# Side-chain swaps in a nanobody against a bacterial YCII-related domain-containing protein

Target sequence: MKKYIFITPEGNTTAPNGDEVENMQVIGIVEEVADENEALKKLLLENDWIFDTEFNIAEFICHEII

Starting nanobody sequence: QVQLVESGGGLVQPGGSLRLSCAASGFDFDDYFMTWVRQAPGKGPEWIADIEGGSATIRDDSTKGRFTISRDNAKNTLYLQMTSLKPEDTALYYCTAISDEDSRNPDFRYYRGPGTQVTVSS

Co-folded model of the target and the binder:
């Protein structure tokens, strides 16, 4: 069983100098799944608030982590 | 138009049994990945079971051996048979339907019912 993190390049954050910058945001971490496809399903099923946002699921970046 | 309507919840004593149903319409039921998700008060949603075709899986170890997921494609209905119910099983139970597309595909579809309340209490 594996662990995955999902991040998105969508959205901005405020730098210490007050400027808005594009930043990678963490959507969530998913554990105890067999592969990336199962991980994305678990992410969406257990974080269905994602469907209420303007985040585009197609932009999510998935990385296996330890 | 897509509809998922859960039923069969209610108040039950510890050790009891319930059978939840999810009536589906407006999509090709046979081709969808069907799930049960529950949300207990103050907790996040929990993916507990799924069925794809005839292949059923229980995702939550605490319900393994007590819960069974099944489907009747002729009736477009998903079921969750629950036995040996515990107070910890108290939650809103809802079904979801996920299309057989890659989640990043624009044709990906996700549908969720309003849920049925299960309360396990003395």
């Amino acid at each position: 069983m594996k662990k995955y993190i999902f991040i998105t390049p969508e959205g901005n954050t405020t730098a210490p100098n007050g400027d808005e910058v594009e930043n990678m945001q963490v959507i969530g971490i998913v554990e105890e799944v067999a592969d990336e496809n199962e991980a994305l399903k678990k992410l969406l099923l257990e974080n269905d608030w994602i469907f209420d946002t303007e985040f585009n699921i197609a932009e999510f970046i998935c990385h296996e982590i330890i | 138009q897509v509809q998922l309507v859960e039923s069969g919840g209610g108040l039950v004593q510890p050790g009891g049994s319930l059978r939840l149903s999810c009536a589906a319409s407006g999509f090709d039921f046979d081709d969808y990945f069907m799930t049960w998700v529950r949300q207990a008060p103050g907790k996040g949603p929990e993916w507990i079971a799924d069925i794809e075709g005839g292949s059923a899986t229980i995702r939550d170890d605490s319900t393994k051996g007590r819960f069974t997921i099944s489907r009747d494609n002729a009736k477009n209905t998903l079921y969750l048979q629950m036995t040996s119910l515990k107070p910890e099983d108290t939650a809103l139970y809802y079904c979801t339907a996920i299309s057989d597309e890659d989640s990043r595909n624009p044709d990906f579809r996700y549908y969720r019912g309003p849920g049925t309340q299960v309360t396990v209490s003395s």

The site on this YCII-related domain-containing protein is mostly helical. The target's hydrophobic Leu40, Leu44, Leu45 and Phe51 lie among its charged Glu38, Lys41, Lys42, Glu46 and Asp48, and the site extends to Ile57, Ala58 and the loop residue Phe60. The 122-residue nanobody meets it with framework residues and all three complementarity-determining regions (CDRs). Numbering is sequential along each chain and follows no antibody scheme.

All structures and binding effects here are model predictions, so experiments might show something different. Each step makes one swap in the baseline, the best design up to that point.

## Contacts along the helix from Glu38 to Leu45

The first step changes the nanobody's Thr96, a CDR3 residue resting against target Leu45, to Ile. Introducing this swap is predicted to lower binding sharply. The variant cannot be placed on the target with confidence, so its contacts are unknown. Ile replaces a hydroxyl with a larger, nonpolar group, for which there may be no room.

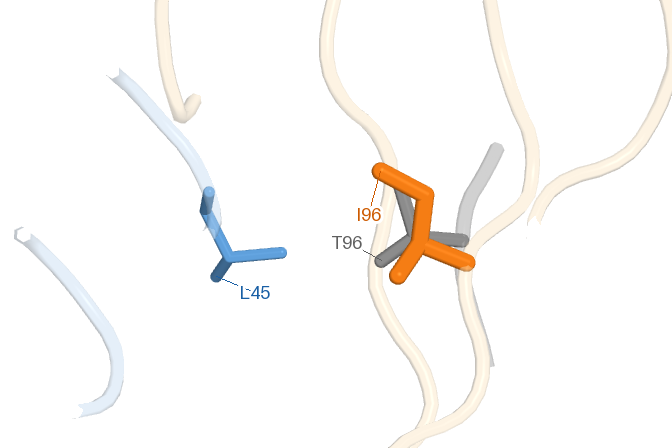
Thr96 to Ile beside target Leu45, with the old side chain in gray, the new one in orange and the target in blue. Here and below, any dashes link polar atoms that lie close in one sampled model; the discussion ignores those that don't recur across predictions.

In CDR1, Phe33 lies against target Lys41, and the swap is Phe33 to Glu. The variant's computed affinity is higher than that of the baseline, which it replaces. Glu keeps the contact with Lys41 and adds a salt bridge, while the nanobody's Ile98 also reaches that lysine. An acid probably suits Lys41 because it can both lie along the carbon chain and pair with the charged tip.

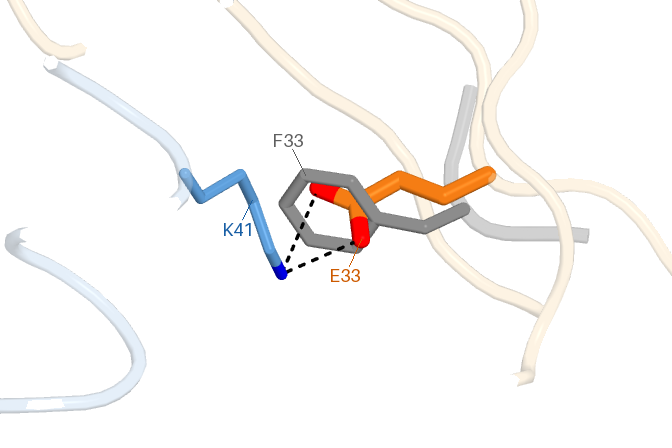
Phe33 to Glu, shown with target Lys41.

Arg59 in CDR2 leans on target Glu38 and forms a salt bridge with it. With Arg59 to Asn included, the binder is expected to underperform the baseline by a wide margin. Asn only grazes Glu38, and the likely cost is the loss of both the reach and the positive charge of Arg.

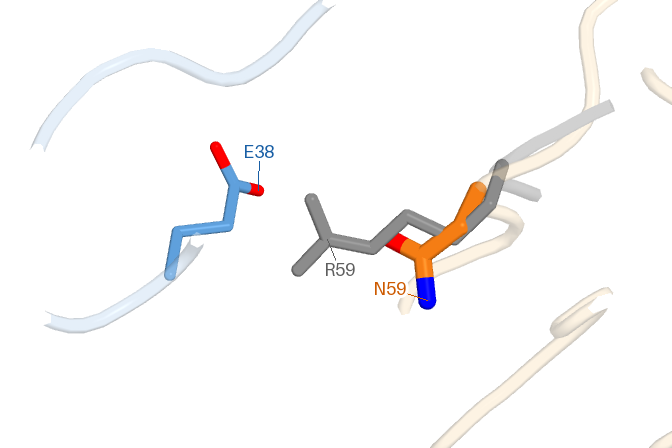
Arg59 to Asn, shown with target Glu38.

## The Asp48 and Phe51 patch

Tyr110 in CDR3 touches target Leu45, Asp48 and Phe51 and hydrogen-bonds to Asp48. In comparison to the baseline, the binder carrying Tyr110 to Leu shows a predicted loss of affinity. Leu retains only the Phe51 contact, suggesting that a smaller, purely nonpolar side chain cannot serve this mixed surface.

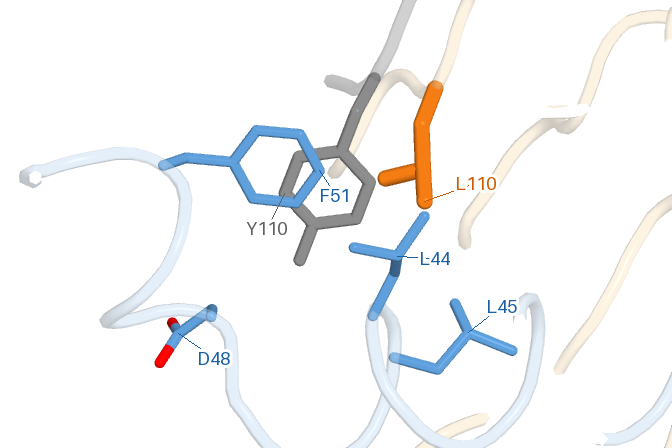
Tyr110 to Leu among target Leu44, Leu45, Asp48 and Phe51.

Consider next Tyr110 to Phe, which keeps the ring but removes the hydroxyl that bonds to target Asp48. It hurts modelled binding. Phe contacts target Leu44, Leu45 and Phe51 but no longer engages Asp48. The ring alone appears insufficient, which points to a role for the hydrogen bond.

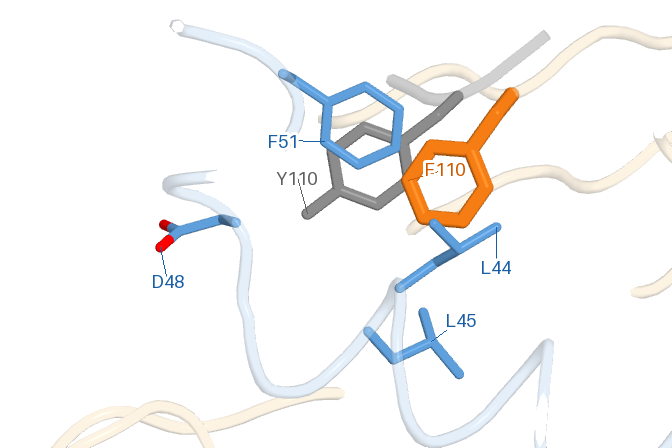
Tyr110 to Phe among target Leu44, Leu45, Asp48 and Phe51.

## The charged residues Lys41 and Glu38

Glu33 to Asp shortens the CDR1 acid that lies along target Lys41 and pairs with its charge. Introducing it is expected to lower binding. Asp preserves the salt bridge but loses the packing against the lysine, so the length of Glu seems to matter along with its charge.

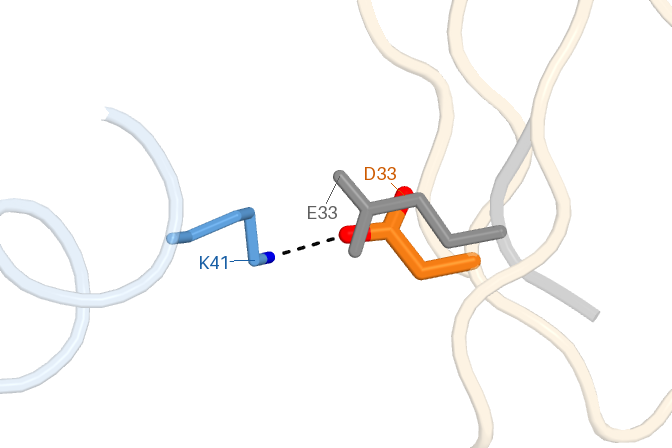
Glu33 to Asp beside target Lys41.

Arg59 to Gly removes the CDR2 side chain that pairs with target Glu38. The variant's predicted affinity is far lower than the baseline's, and no reliable bound arrangement emerges. As with Asn, loss of the charge pair is a plausible cause, and Gly may also loosen the backbone.

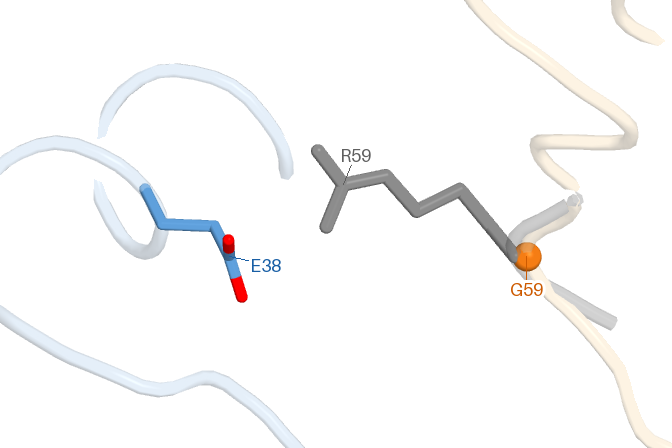
Arg59 to Gly near target Glu38, with the variant laid onto the earlier design's pose.

## CDR3 across the hydrophobic face and the Phe60 loop

Arg104 in CDR3 contacts target Leu40 and Ala58 and hydrogen-bonds to the backbone of Phe60. As long as Arg104 to Met is included, the binder is predicted to underperform the baseline. Met holds on to Leu40 alone. It resembles the nonpolar stem of Arg but cannot donate a side-chain hydrogen bond, which probably accounts for part of the loss.

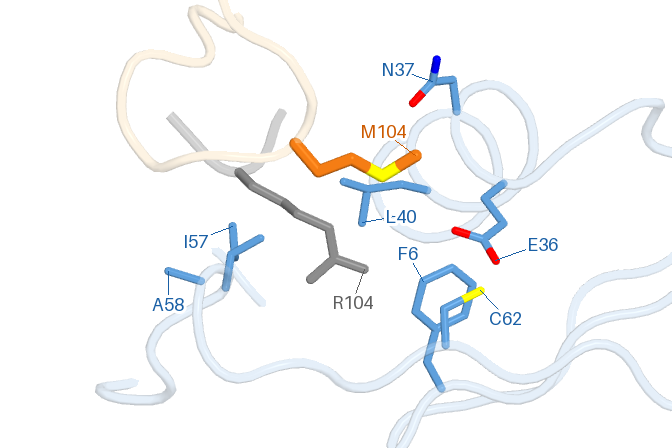
Arg104 to Met, with target residues including Leu40, Ile57 and Ala58.

Arg104 to Ile puts a short, branched side chain in place of the one reaching target Leu40, Ala58 and Phe60. Relative to the baseline, this binder shows a loss of computed affinity. Ile makes no lasting contact with the target, and the nanobody's Tyr110 loses its hydrogen bond to target Asp48. Ile is presumably too short to span the gap.

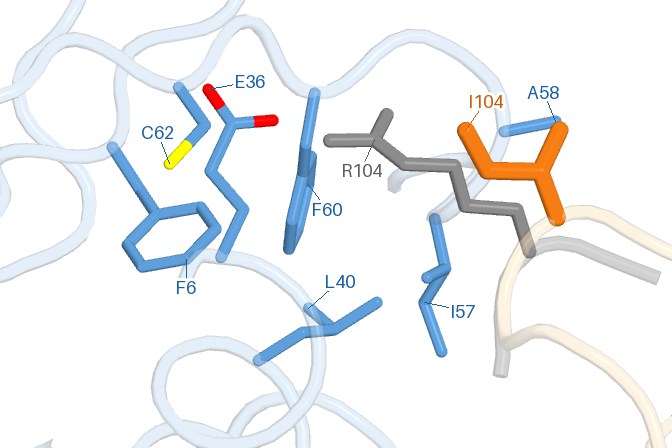
Arg104 to Ile, with target residues including Leu40, Ala58 and Phe60.

The next step is Thr96 to Met, a long, flexible replacement for the residue touching target Leu45. It severely hurts predicted binding, and the position of the nanobody on the target becomes uncertain. Since flexible Met fares like branched Ile, added bulk or the missing hydroxyl is a likelier cause than shape alone.

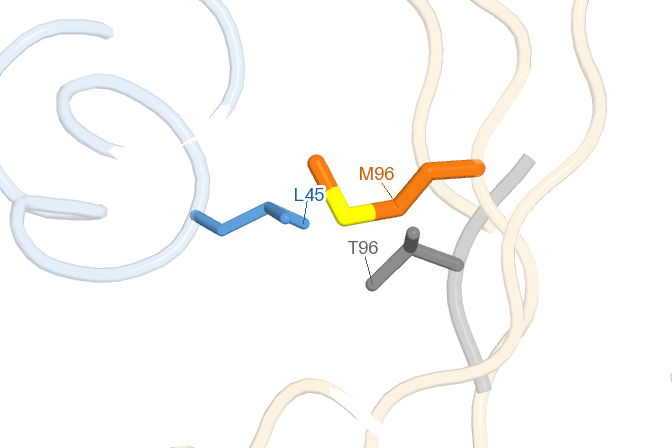
Thr96 to Met beside target Leu45.

Ser103 in CDR3 sits against target Leu40. Introducing Ser103 to Glu is predicted to raise binding, and the swap joins Glu33 in the baseline. Glu touches target Leu44 as well as Leu40, and the neighboring Arg104 now reaches target Ile57. No salt bridge appears for Glu103 in this variant, so the benefit may come from a longer side chain covering more surface.

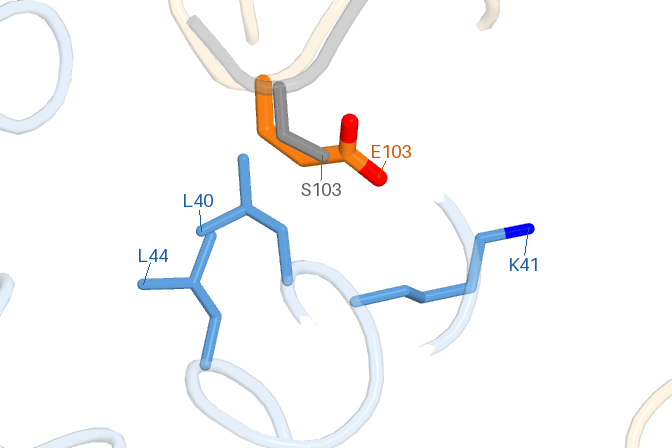
Ser103 to Glu among target Leu40, Lys41 and Leu44.

Phe108 to Leu replaces a CDR3 ring that meets target Phe51. The variant's modelled affinity is lower than that of the baseline. Leu still touches Phe51, and contacts elsewhere are both gained and lost, so they offer no clear explanation. One possibility is that an aromatic partner fits Phe51 better.

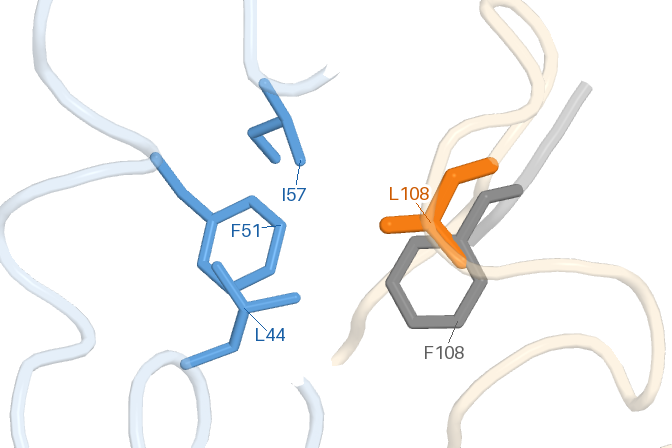
Phe108 to Leu among target Leu44, Phe51 and Ile57.

Tyr110 to Met exchanges the residue spanning target Leu45, Asp48 and Phe51 for a flexible, nonpolar one. With this swap included, the binder is expected to fall behind the baseline. Met contacts target Leu44, Leu45 and Phe51, as Phe does at this position. Leu, Phe and Met all forfeit the hydrogen bond to Asp48, making it the simplest shared explanation.

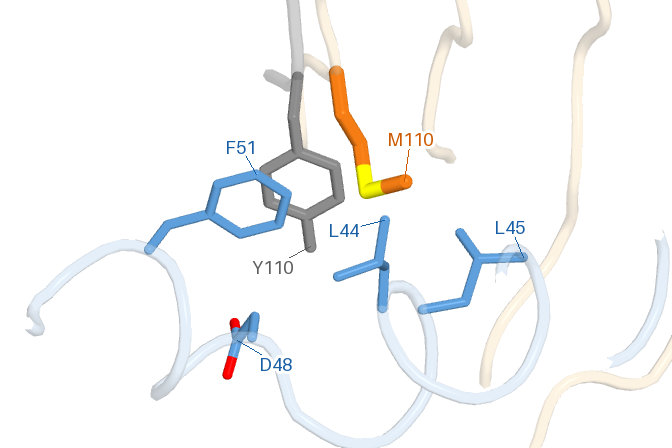
Tyr110 to Met among target Leu44, Leu45, Asp48 and Phe51.

Arg104 now touches target Leu40, Ile57 and Ala58 while bonding to the Phe60 backbone. In comparison to the baseline, the binder carrying Arg104 to Val shows a large predicted loss of affinity. Like Ile, Val finds no stable partner on the target, probably for lack of reach.

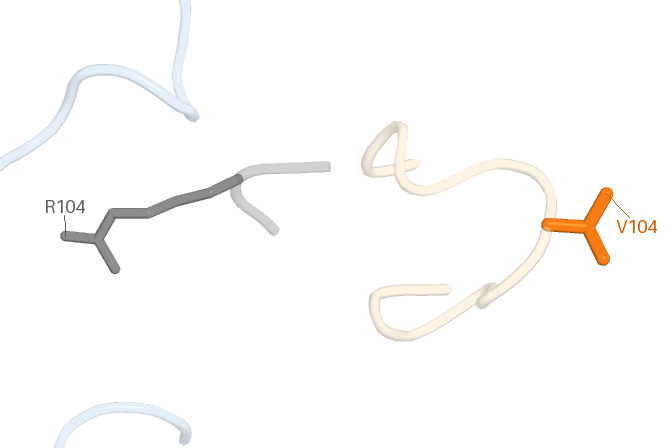
Arg104 to Val, with the old binder laid onto the new pose and no target residue drawn.

## Around Lys41 and Leu45

Consider Glu33 to Trp, which puts a large ring in place of the acid paired with target Lys41. It hurts computed binding. Trp contacts target Lys41 and Leu45 but cannot form the salt bridge. The nanobody's Glu103 pairs with Lys41 instead, while Arg104 loses its hold on target Leu40 and the Phe60 backbone. The new contacts apparently do not repay these losses.

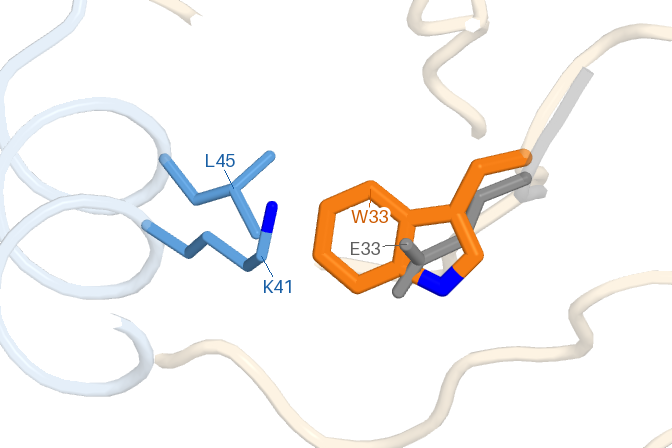
Glu33 to Trp beside target Lys41 and Leu45.

Ile98 in CDR3 rests on target Lys41. Introducing Ile98 to Leu is expected to raise binding, and this variant becomes the baseline. Leu keeps the Lys41 contact and adds target Leu45, with no change elsewhere. The two side chains are the same size, so the gain likely comes from shape, with the branch point one carbon farther from the backbone.

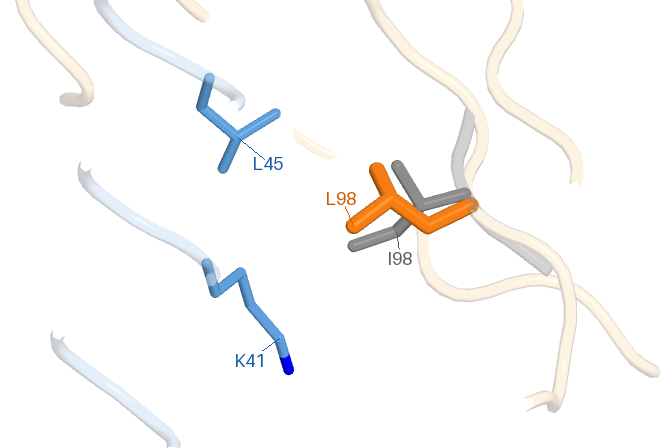
Ile98 to Leu beside target Lys41 and Leu45.

Thr96 to Met recurs, now with Glu103 and Leu98 present and Thr96 still against target Leu45. The variant's predicted affinity is far lower than the baseline's, and again no dependable complex is obtained. The nearby swaps do not seem to make this position any more tolerant.

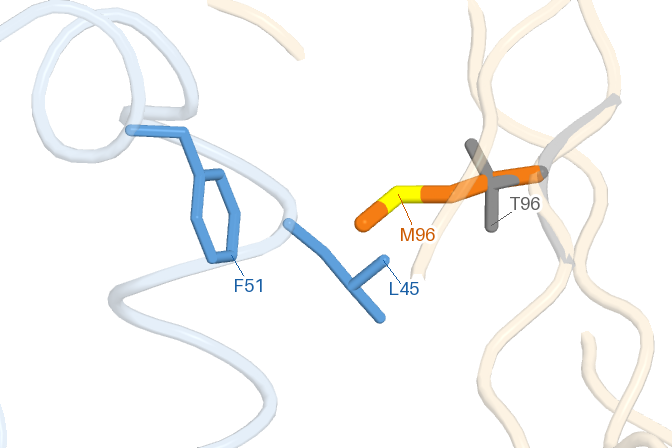
Thr96 to Met near target Leu45 and Phe51, with the variant laid onto the earlier design's pose.

## The surface at Leu40, Ile57 and Ala58

Arg104 to Phe places a ring where Arg contacts target Leu40, Ile57 and Ala58 and bonds to the Phe60 backbone. As long as this swap is included, the binder is predicted to underperform the baseline greatly. Phe keeps the nonpolar contacts but lacks the hydrogen bond. Elsewhere, the nanobody's Trp47 and Leu98 lose contact with target Glu38 and Lys41, respectively, although its Glu52 gains a salt bridge to Lys41. Together with Met, Ile and Val, this result suggests that hydrophobic contact cannot replace the bond to the backbone.

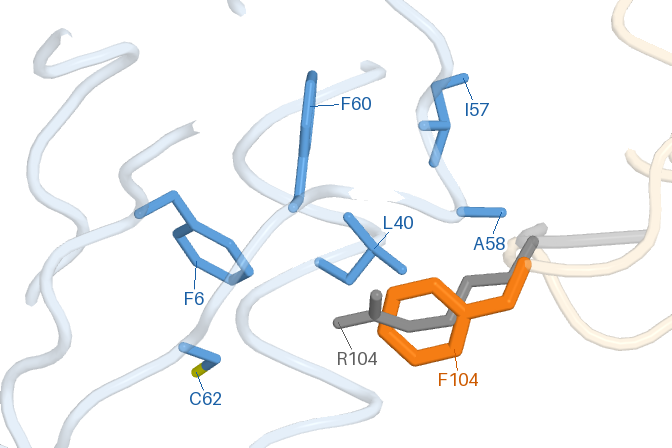
Arg104 to Phe, with target residues including Leu40, Ile57, Ala58 and Phe60.

## The interface as a whole

The best design of the series carries Phe33 to Glu, Ile98 to Leu and Ser103 to Glu. Its predicted binding is far better than that of the starting nanobody, and its interface is modelled with confidence.

Final nanobody sequence: QVQLVESGGGLVQPGGSLRLSCAASGFDFDDYEMTWVRQAPGKGPEWIADIEGGSATIRDDSTKGRFTISRDNAKNTLYLQMTSLKPEDTALYYCTALSDEDERNPDFRYYRGPGTQVTVSS

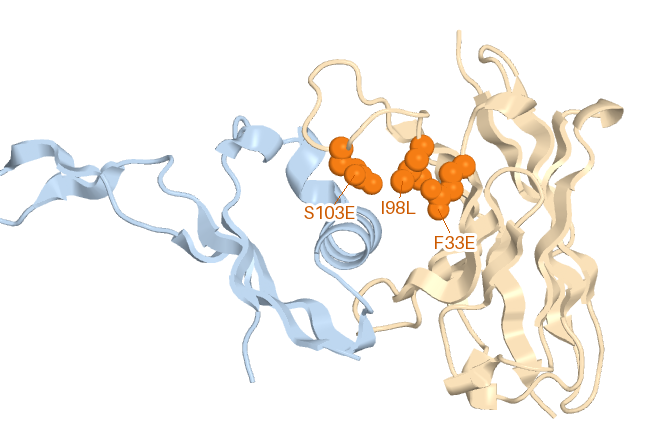
The whole final complex, with the target in pale blue, the nanobody in pale orange and the side chains that differ from the start as orange spheres.

The predictions favor a binder that covers the target's hydrophobic face and supplies polar partners of the proper length around it. Glu33 pairs with target Lys41, Arg59 with Glu38, Tyr110 with Asp48, and Arg104 with the backbone of Phe60. On the hydrophobic face, they favor a small Thr at nanobody position 96 and Leu at 98 against target Leu45, Glu over Ser at 103 across Leu40 and Leu44, and an aromatic Phe at 108 against Phe51.

Other nanobody residues complete the interface, although no swap tests them. Trp47 spans the target helix from Glu38 to Glu46, Thr35 touches Leu45, Pro45 touches Glu46, and Arg112 forms a salt bridge with Asp48.

The predictions most strongly disfavor larger nonpolar residues at nanobody position 96, short neutral ones at 59, and Val or Phe at 104. They also disfavor Met or Ile at 104, a shorter acid or an aromatic ring at 33, Leu at 108, and side chains at 110 that cannot hydrogen-bond to target Asp48. In this series, trading a salt bridge or hydrogen bond for a hydrophobic side chain always lowers predicted binding.